# Designing a minibinder against SixA

The target is the bacterial phosphohistidine phosphatase SixA.

Target sequence: MDLILWRHAEAEPGDEGLPDIERALTPKGQKQAKRMGQWLDSQLPESCRILVSPAVRTVQTAEGLGRKYKTVPALAPGAEAAAILKAANWPASKETVVIVGHQPTLGQVAALLLAGEELDWEMKKAGAWWFVQREPEEPVTLKAVMSADLVVK

Starting binder sequence: SASLDKLESIFNQLEELLRESGGENAYAYFLQLQLVDEMEKRAPGSDEARKQRIAELRKRAEEEIKKFQ

Computed backbone of the complex, before any changes:
Amino acid sequence: MDLILWRHAEAEPGDEGLPDIERALTPKGQKQAKRMGQWLDSQLPESCRILVSPAVRTVQTAEGLGRKYKTVPALAPGAEAAAILKAANWPASKETVVIVGHQPTLGQVAALLLAGEELDWEMKKAGAWWFVQREPEEPVTLKAVMSADLVVK
Amino acid sequence: SASLDKLESIFNQLEELLRESGGENAYAYFLQLQLVDEMEKRAPGSDEARKQRIAELRKRAEEEIKKFQ
């Protein structure tokens, strides 16, 4: 199974009276999402599941990919690492899965998959980590680690 | 510890990805430094050969990151 963890791009700071879940991407964040989305689209199989936190910033990030996606409430800010893996059906999904979500949860999933522990690993805004596990008894491996600033034409 | 072995394995996987990309991935070197930070937190109680290897991994990643400055 292949699993991609994709952190939302740069978002506007909080504002009084604006719920956190409604914070939108900055103009820079929109460019980050587009660059990363184009790279991901070039690498992903045609058949994949794209699961997105219902937050505006994660939905806007996923729009940069240009593919159909589902919003999944279980991926909302504050989700636990186990909820991410359950939503992805890790490691049993027959399709490649993309999760568009938030820190600290995505970094905790990355650490859990690779190191066997939930650690607060950093992930850049708009950054993506691509994991592969071919057999249940094999270690999880990294196929790619990408950020918007590395996606250059 | 088993955790140290896993962290070192991930460092090596990132090094392989960097070699395949021609070393153009500053983000992968940044992640290698995060792994080294974690290994250093866990290094008390490991032997001197392992402590020296962790120090070498840090130096290697720091030297490569400077190329992007």

All structures here are computed, and every statement about binding comes from a prediction of the interface, not from a measurement.

## Helices 2 and 3

The first mutant, R42I in helix 2, leaves predicted binding about where it is in the starting design, our initial baseline. The binder's Arg42 forms a salt bridge with the target's Glu117, whereas isoleucine makes no lasting contact. The bridge therefore seems dispensable here, as is common for charge pairs that must compete with water. The baseline keeps Arg42.

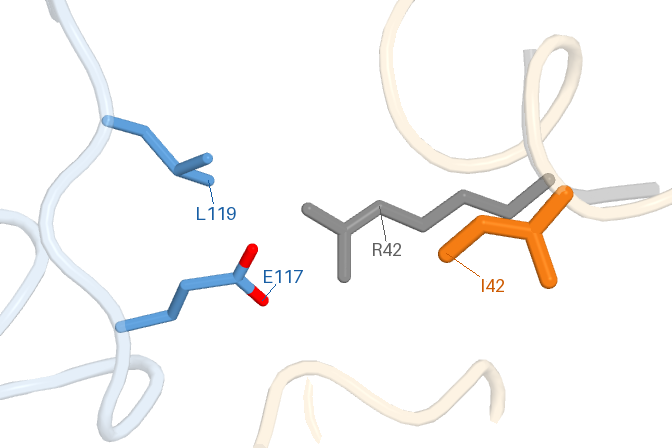
R42I beside target Glu117 and Leu119, with the old side chain in gray, the new one in orange and target residues in blue. Here and below, any dashes link polar atoms that lie close in one sampled model; the text follows the consensus of the predictions, so the two can differ.

E38L, one turn back along the helix, also makes no appreciable difference to predicted binding. The binder's Glu38 rests against target Leu119. Leucine might seem a better partner for a nonpolar neighbour, but it only grazes target Leu119 and Trp121, probably burying too little surface to matter. Glu38 stays.

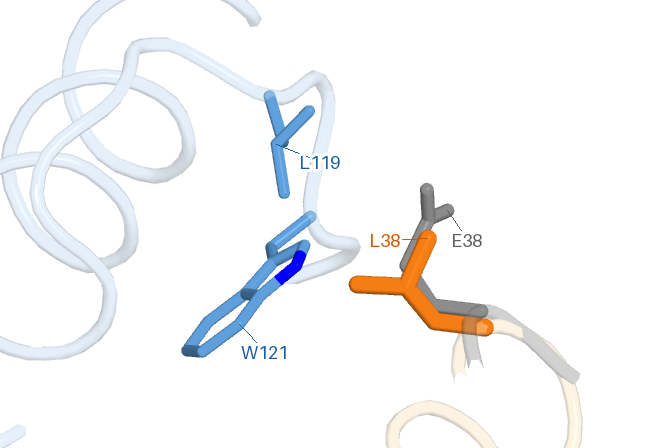
E38L, shown with target Leu119 and Trp121.

With L31R, in the middle of helix 2, predicted binding is weaker. The binder's Leu31 lies against target Trp129, while the arginine cannot be placed reliably. A likely reading is that this nonpolar patch offers a charged group little in return for the water it must shed. The edit is dropped.

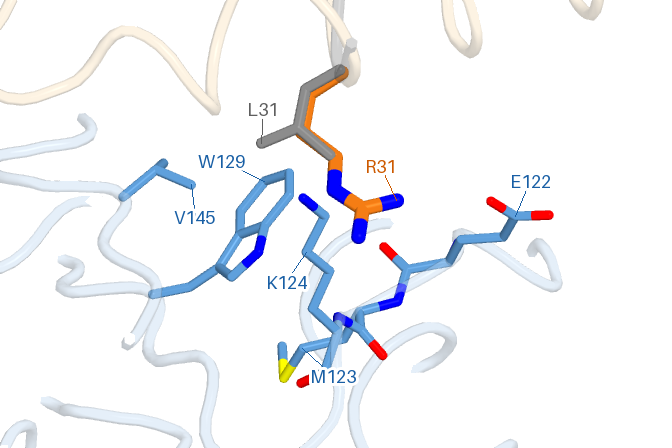
L31R among target Glu122, Met123, Lys124, Trp129 and Val145.

I65Y, in helix 3, brings a predicted gain. Neither isoleucine nor tyrosine holds a contact with the target from this position. Elsewhere, the binder's Tyr27 now meets target Trp129, so the edit may act indirectly through the way the helices sit together, but the contacts do not establish a cause. This mutant becomes the baseline.

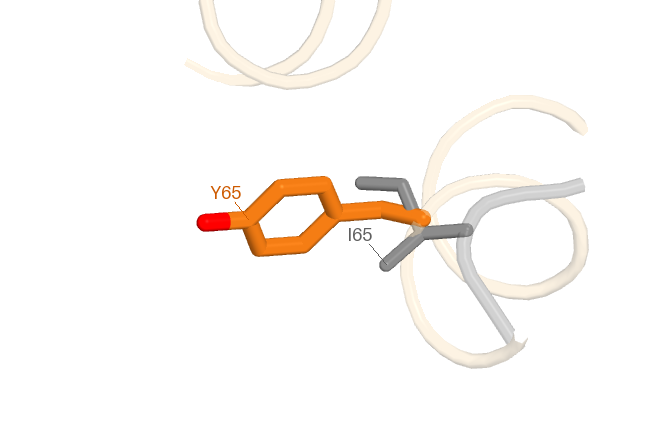
I65Y, with no target residue near enough to be drawn.

## The target strand around Val145

L17W, in helix 1, gives a predicted loss. In the baseline, the binder's Leu17 sits against Leu142 and Lys143 on a target strand. Tryptophan takes no well-defined position in the model, so its contacts cannot be read; plausibly the indole ring is too large for the space that leucine fills. Leu17 is retained.

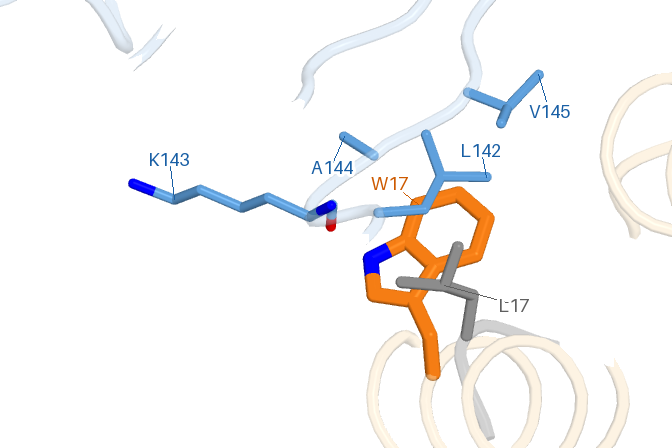
L17W next to target Leu142, Lys143, Ala144 and Val145.

Predicted binding is also weaker with L17Y. The tyrosine trades leucine's contacts with target Leu142 and Lys143 for packing against Ala144 and a hydrogen bond to the Val145 backbone. Distant contacts shift too: binder Leu7 reaches target Ala115, but binder Ala2 loses a backbone hydrogen bond to target Glu117, and binder Glu38 comes close to that same negative residue. Together, the two aromatic mutants suggest that a ring here disturbs how the binder is seated. Leucine again stays.

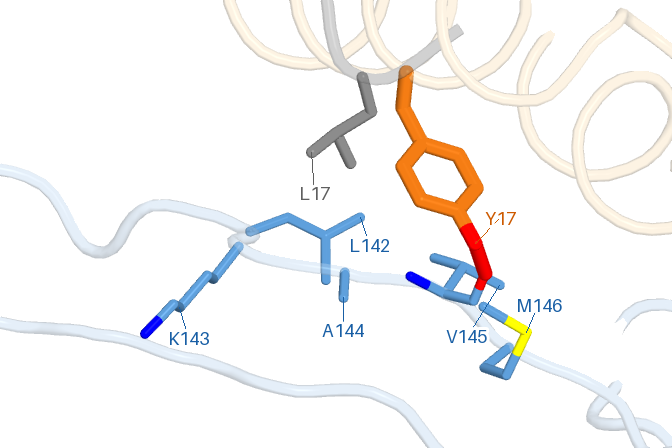
L17Y along the target segment from Leu142 to Met146.

Y27A, near the start of helix 2, produces a large predicted gain. The binder's Tyr27 looks well connected, touching target Lys124, Trp129, Val145 and Met146 and hydrogen bonding to Trp129 and the Lys124 backbone. Alanine keeps only the packing against Lys124. However, binder Leu31 and Gln34 now both reach target Trp121, while Leu31 leaves target Val145 and binder Leu14 leaves target Leu142.

One inference is that the tyrosine ring props helix 2 away from Trp121: a residue can make many contacts and still keep its neighbours from making better ones. Ala27 joins Tyr65 in the baseline.

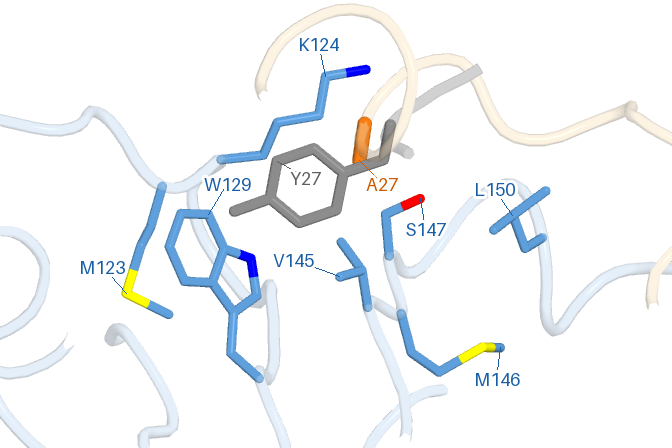
Y27A with surrounding target residues, including Lys124, Trp129, Val145 and Met146.

## Polar contacts at either end of helix 2

The mutant R42H shows a predicted loss against this baseline. Histidine gives up the salt bridge from binder Arg42 to target Glu117 and finds no stable partner in its place. Yet isoleucine removes the same bridge with no evident cost, so the bridge alone cannot explain the result. The difference may lie in histidine itself, which is a poorer helix former, or in the changed baseline. Arg42 is kept.

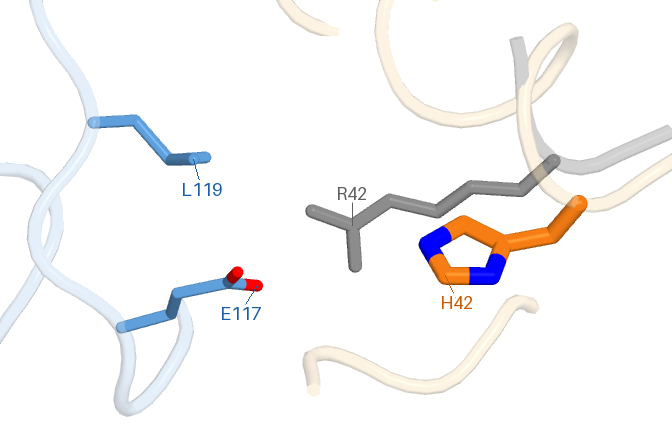
R42H near target Glu117 and Leu119.

N25K, in the loop leading into helix 2, weakens predicted binding. The binder's Asn25 hydrogen bonds to the backbone of target Val145 and touches Leu150; lysine does neither. Nearby, binder Leu14 replaces Leu17 against target Leu142, Leu17 moves to target Val145, and binder Glu24 meets target Met146. These adjustments apparently fail to make up for the lost link to the backbone, which a long, flexible side chain is poorly suited to hold. Asn25 remains.

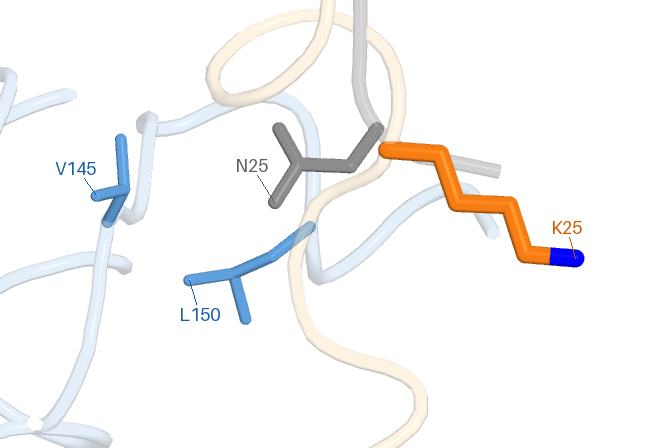
N25K, shown with target Val145 and Leu150.

## Helix 2 against the target's Trp121 loop

Predicted binding is far weaker with L35K. The binder's Leu35, on helix 2, lies against the ring of target Trp121, and the model finds no dependable placement for lysine. As at position 31, the probable cost is that of bringing a charge into a hydrophobic contact. The baseline is unchanged.

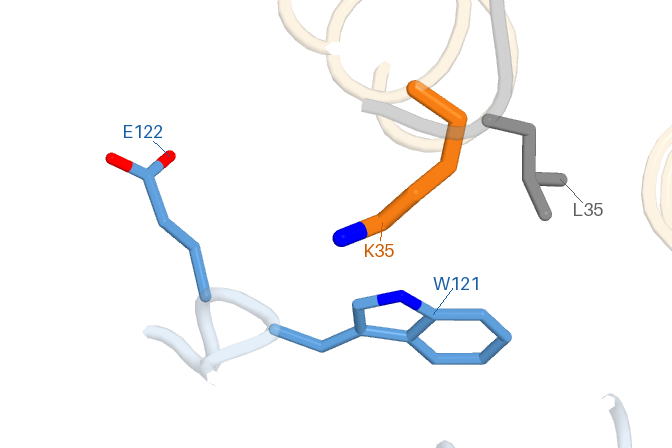
L35K beside target Trp121 and Glu122.

L35V, at the same position, yields a predicted gain. Valine preserves the contact with target Trp121, and new packing appears between binder Leu14 and target Leu142 and between binder Ala28 and target Val145. A side chain that is shorter but still nonpolar may let the binder settle closer to the target strand. Val35 is carried forward with Ala27 and Tyr65.

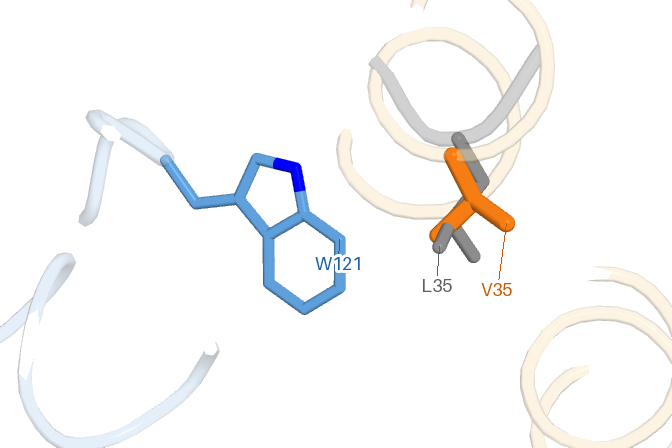
L35V against target Trp121.

A27K has essentially no effect on predicted binding. In the current baseline, binder Ala27 only brushes target Val145 and Ser147. Lysine lies along target Lys124 and Ser147 and forms a salt bridge with Asp149, while binder Ile10 gains contact with target Trp121. The cost of ordering and desolvating lysine may cancel these additions. Since a long, flexible chain is tolerated, the trouble with tyrosine is probably its rigid bulk. Ala27 stays.

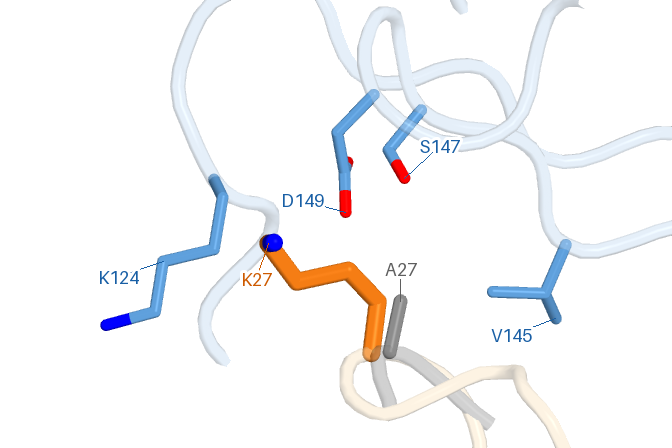
A27K among target Lys124, Val145, Ser147 and Asp149.

A predicted loss follows from L31I. The binder's Leu31 spans target Trp121 and Trp129. Isoleucine keeps Trp129 but exchanges Trp121 for Val145, and binder Ala28 loses its own contact with that valine. The two side chains are isomers, so the result points to shape: branching next to the backbone seems to prevent this residue from reaching both tryptophans. The baseline retains Leu31.

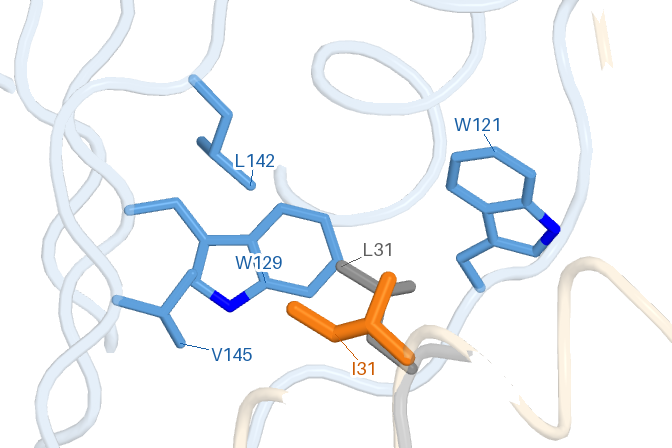
L31I with target Trp121, Trp129, Leu142 and Val145.

For F30W, predicted binding is about level with the baseline. The binder's Phe30 rests on Glu122 and Lys124 of the target loop, whereas tryptophan touches only Lys124. These flexible, charged side chains presumably form a forgiving surface, with no pocket to reward a larger ring. The edit is not adopted.

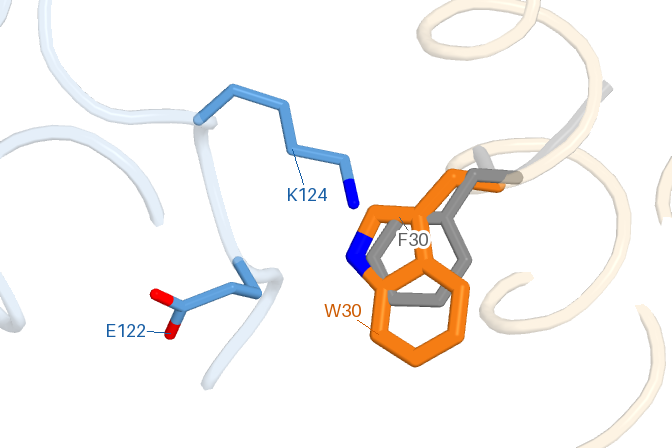
F30W next to target Glu122 and Lys124.

## Helix 1 and the adjoining loop

L7A, in helix 1, causes a large predicted loss. The binder's Leu7 contacts target Trp121, which alanine is too short to reach, and binder Ala28 also parts from target Val145. Leu7 appears to complete a cluster with binder Leu31, Gln34 and Val35 around the tryptophan. Trimming it probably leaves a gap and may loosen the binder's own helix packing as well. Leu7 is kept.

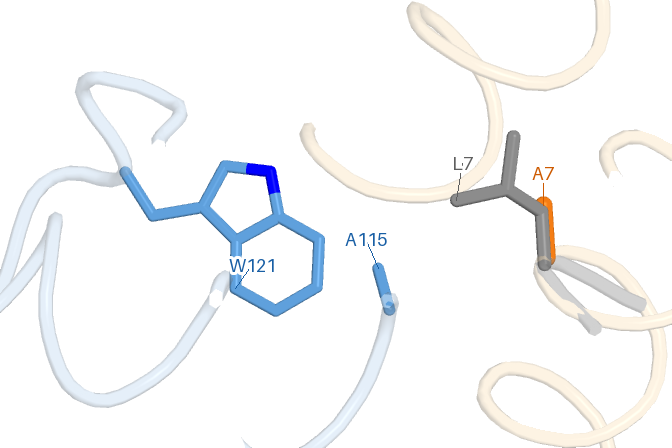
L7A near target Ala115 and Trp121.

The neighbouring edit K6R leaves predicted binding much the same. Like the binder's Lys6, arginine leans on target Ala115, and it adds hydrogen bonds to the backbone of target Leu113 and Leu114. Such bonds may simply replace ones that both partners otherwise make with water, for little net benefit. Lys6 stays in the baseline.

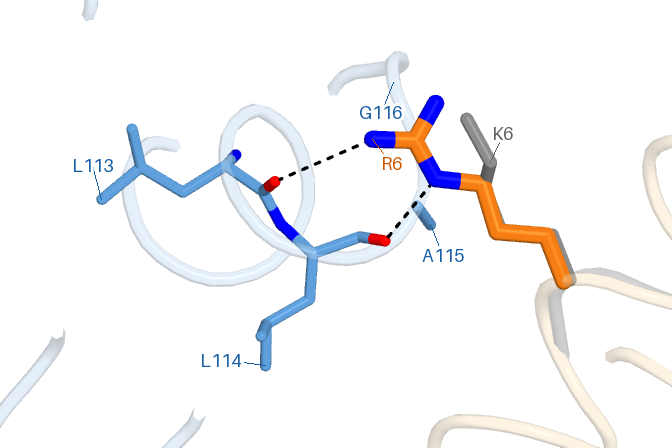
K6R beside target Leu113, Leu114, Ala115 and Gly116.

N25S is likewise neutral in the prediction. Serine gives up the contact between binder Asn25 and target Leu150 but preserves the hydrogen bond to the Val145 backbone. Binder Leu17 shifts from target Leu142 to Lys143, and binder Ala27 settles against target Val145 and Met146. Set beside N25K, this suggests that the backbone hydrogen bond is the useful feature of position 25, and that either short polar residue can supply it. Asn25 is retained.

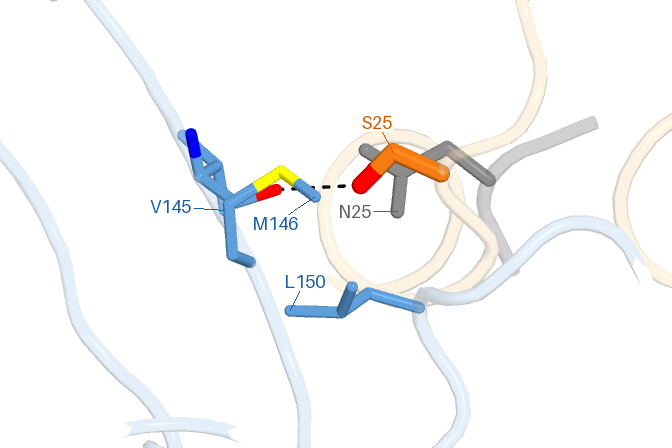
N25S with target Val145, Met146 and Leu150.

## The interface as a whole

The best design overall carries Y27A, L35V and I65Y. Its predicted binding is far stronger than that of the starting design, and its interface is modelled with confidence.

Final binder sequence: SASLDKLESIFNQLEELLRESGGENAAAYFLQLQVVDEMEKRAPGSDEARKQRIAELRKRAEEEYKKFQ

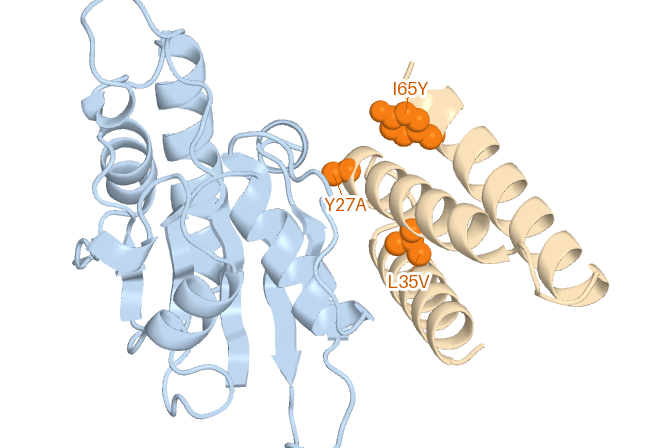
The whole final complex, with the target in pale blue, the binder in pale orange and the side chains changed by Y27A, L35V and I65Y as orange spheres.

Above all, the predictions favor a close nonpolar fit around the target's Trp121 and Trp129. On the binder, that means leucine at position 7 for its reach, leucine at 31 to touch both rings, and the compact valine at 35. Alanine at 27 appears to leave room for this arrangement, and lysine is tolerated there. Tyrosine is preferred to isoleucine at 65, away from the interface, for reasons that remain unclear.

Along the target strand from Leu142 to Val145, the predictions favor leucine at binder position 17 and a short hydrogen-bonding residue, asparagine or serine, at 25. Binder positions 6, 30 and 38 accept the alternatives tried without a predicted gain, while 42 accepts isoleucine but fares worse with histidine.

The predictions argue against positive charge at binder positions 31 and 35, isoleucine at 31, a shortened side chain at 7, lysine at 25, and bulky aromatic rings at 17 and 27. They give little reward for extra salt bridges or hydrogen bonds at the margins, and favor side chains whose size and shape let helices 1 and 2 close around the target's Trp121.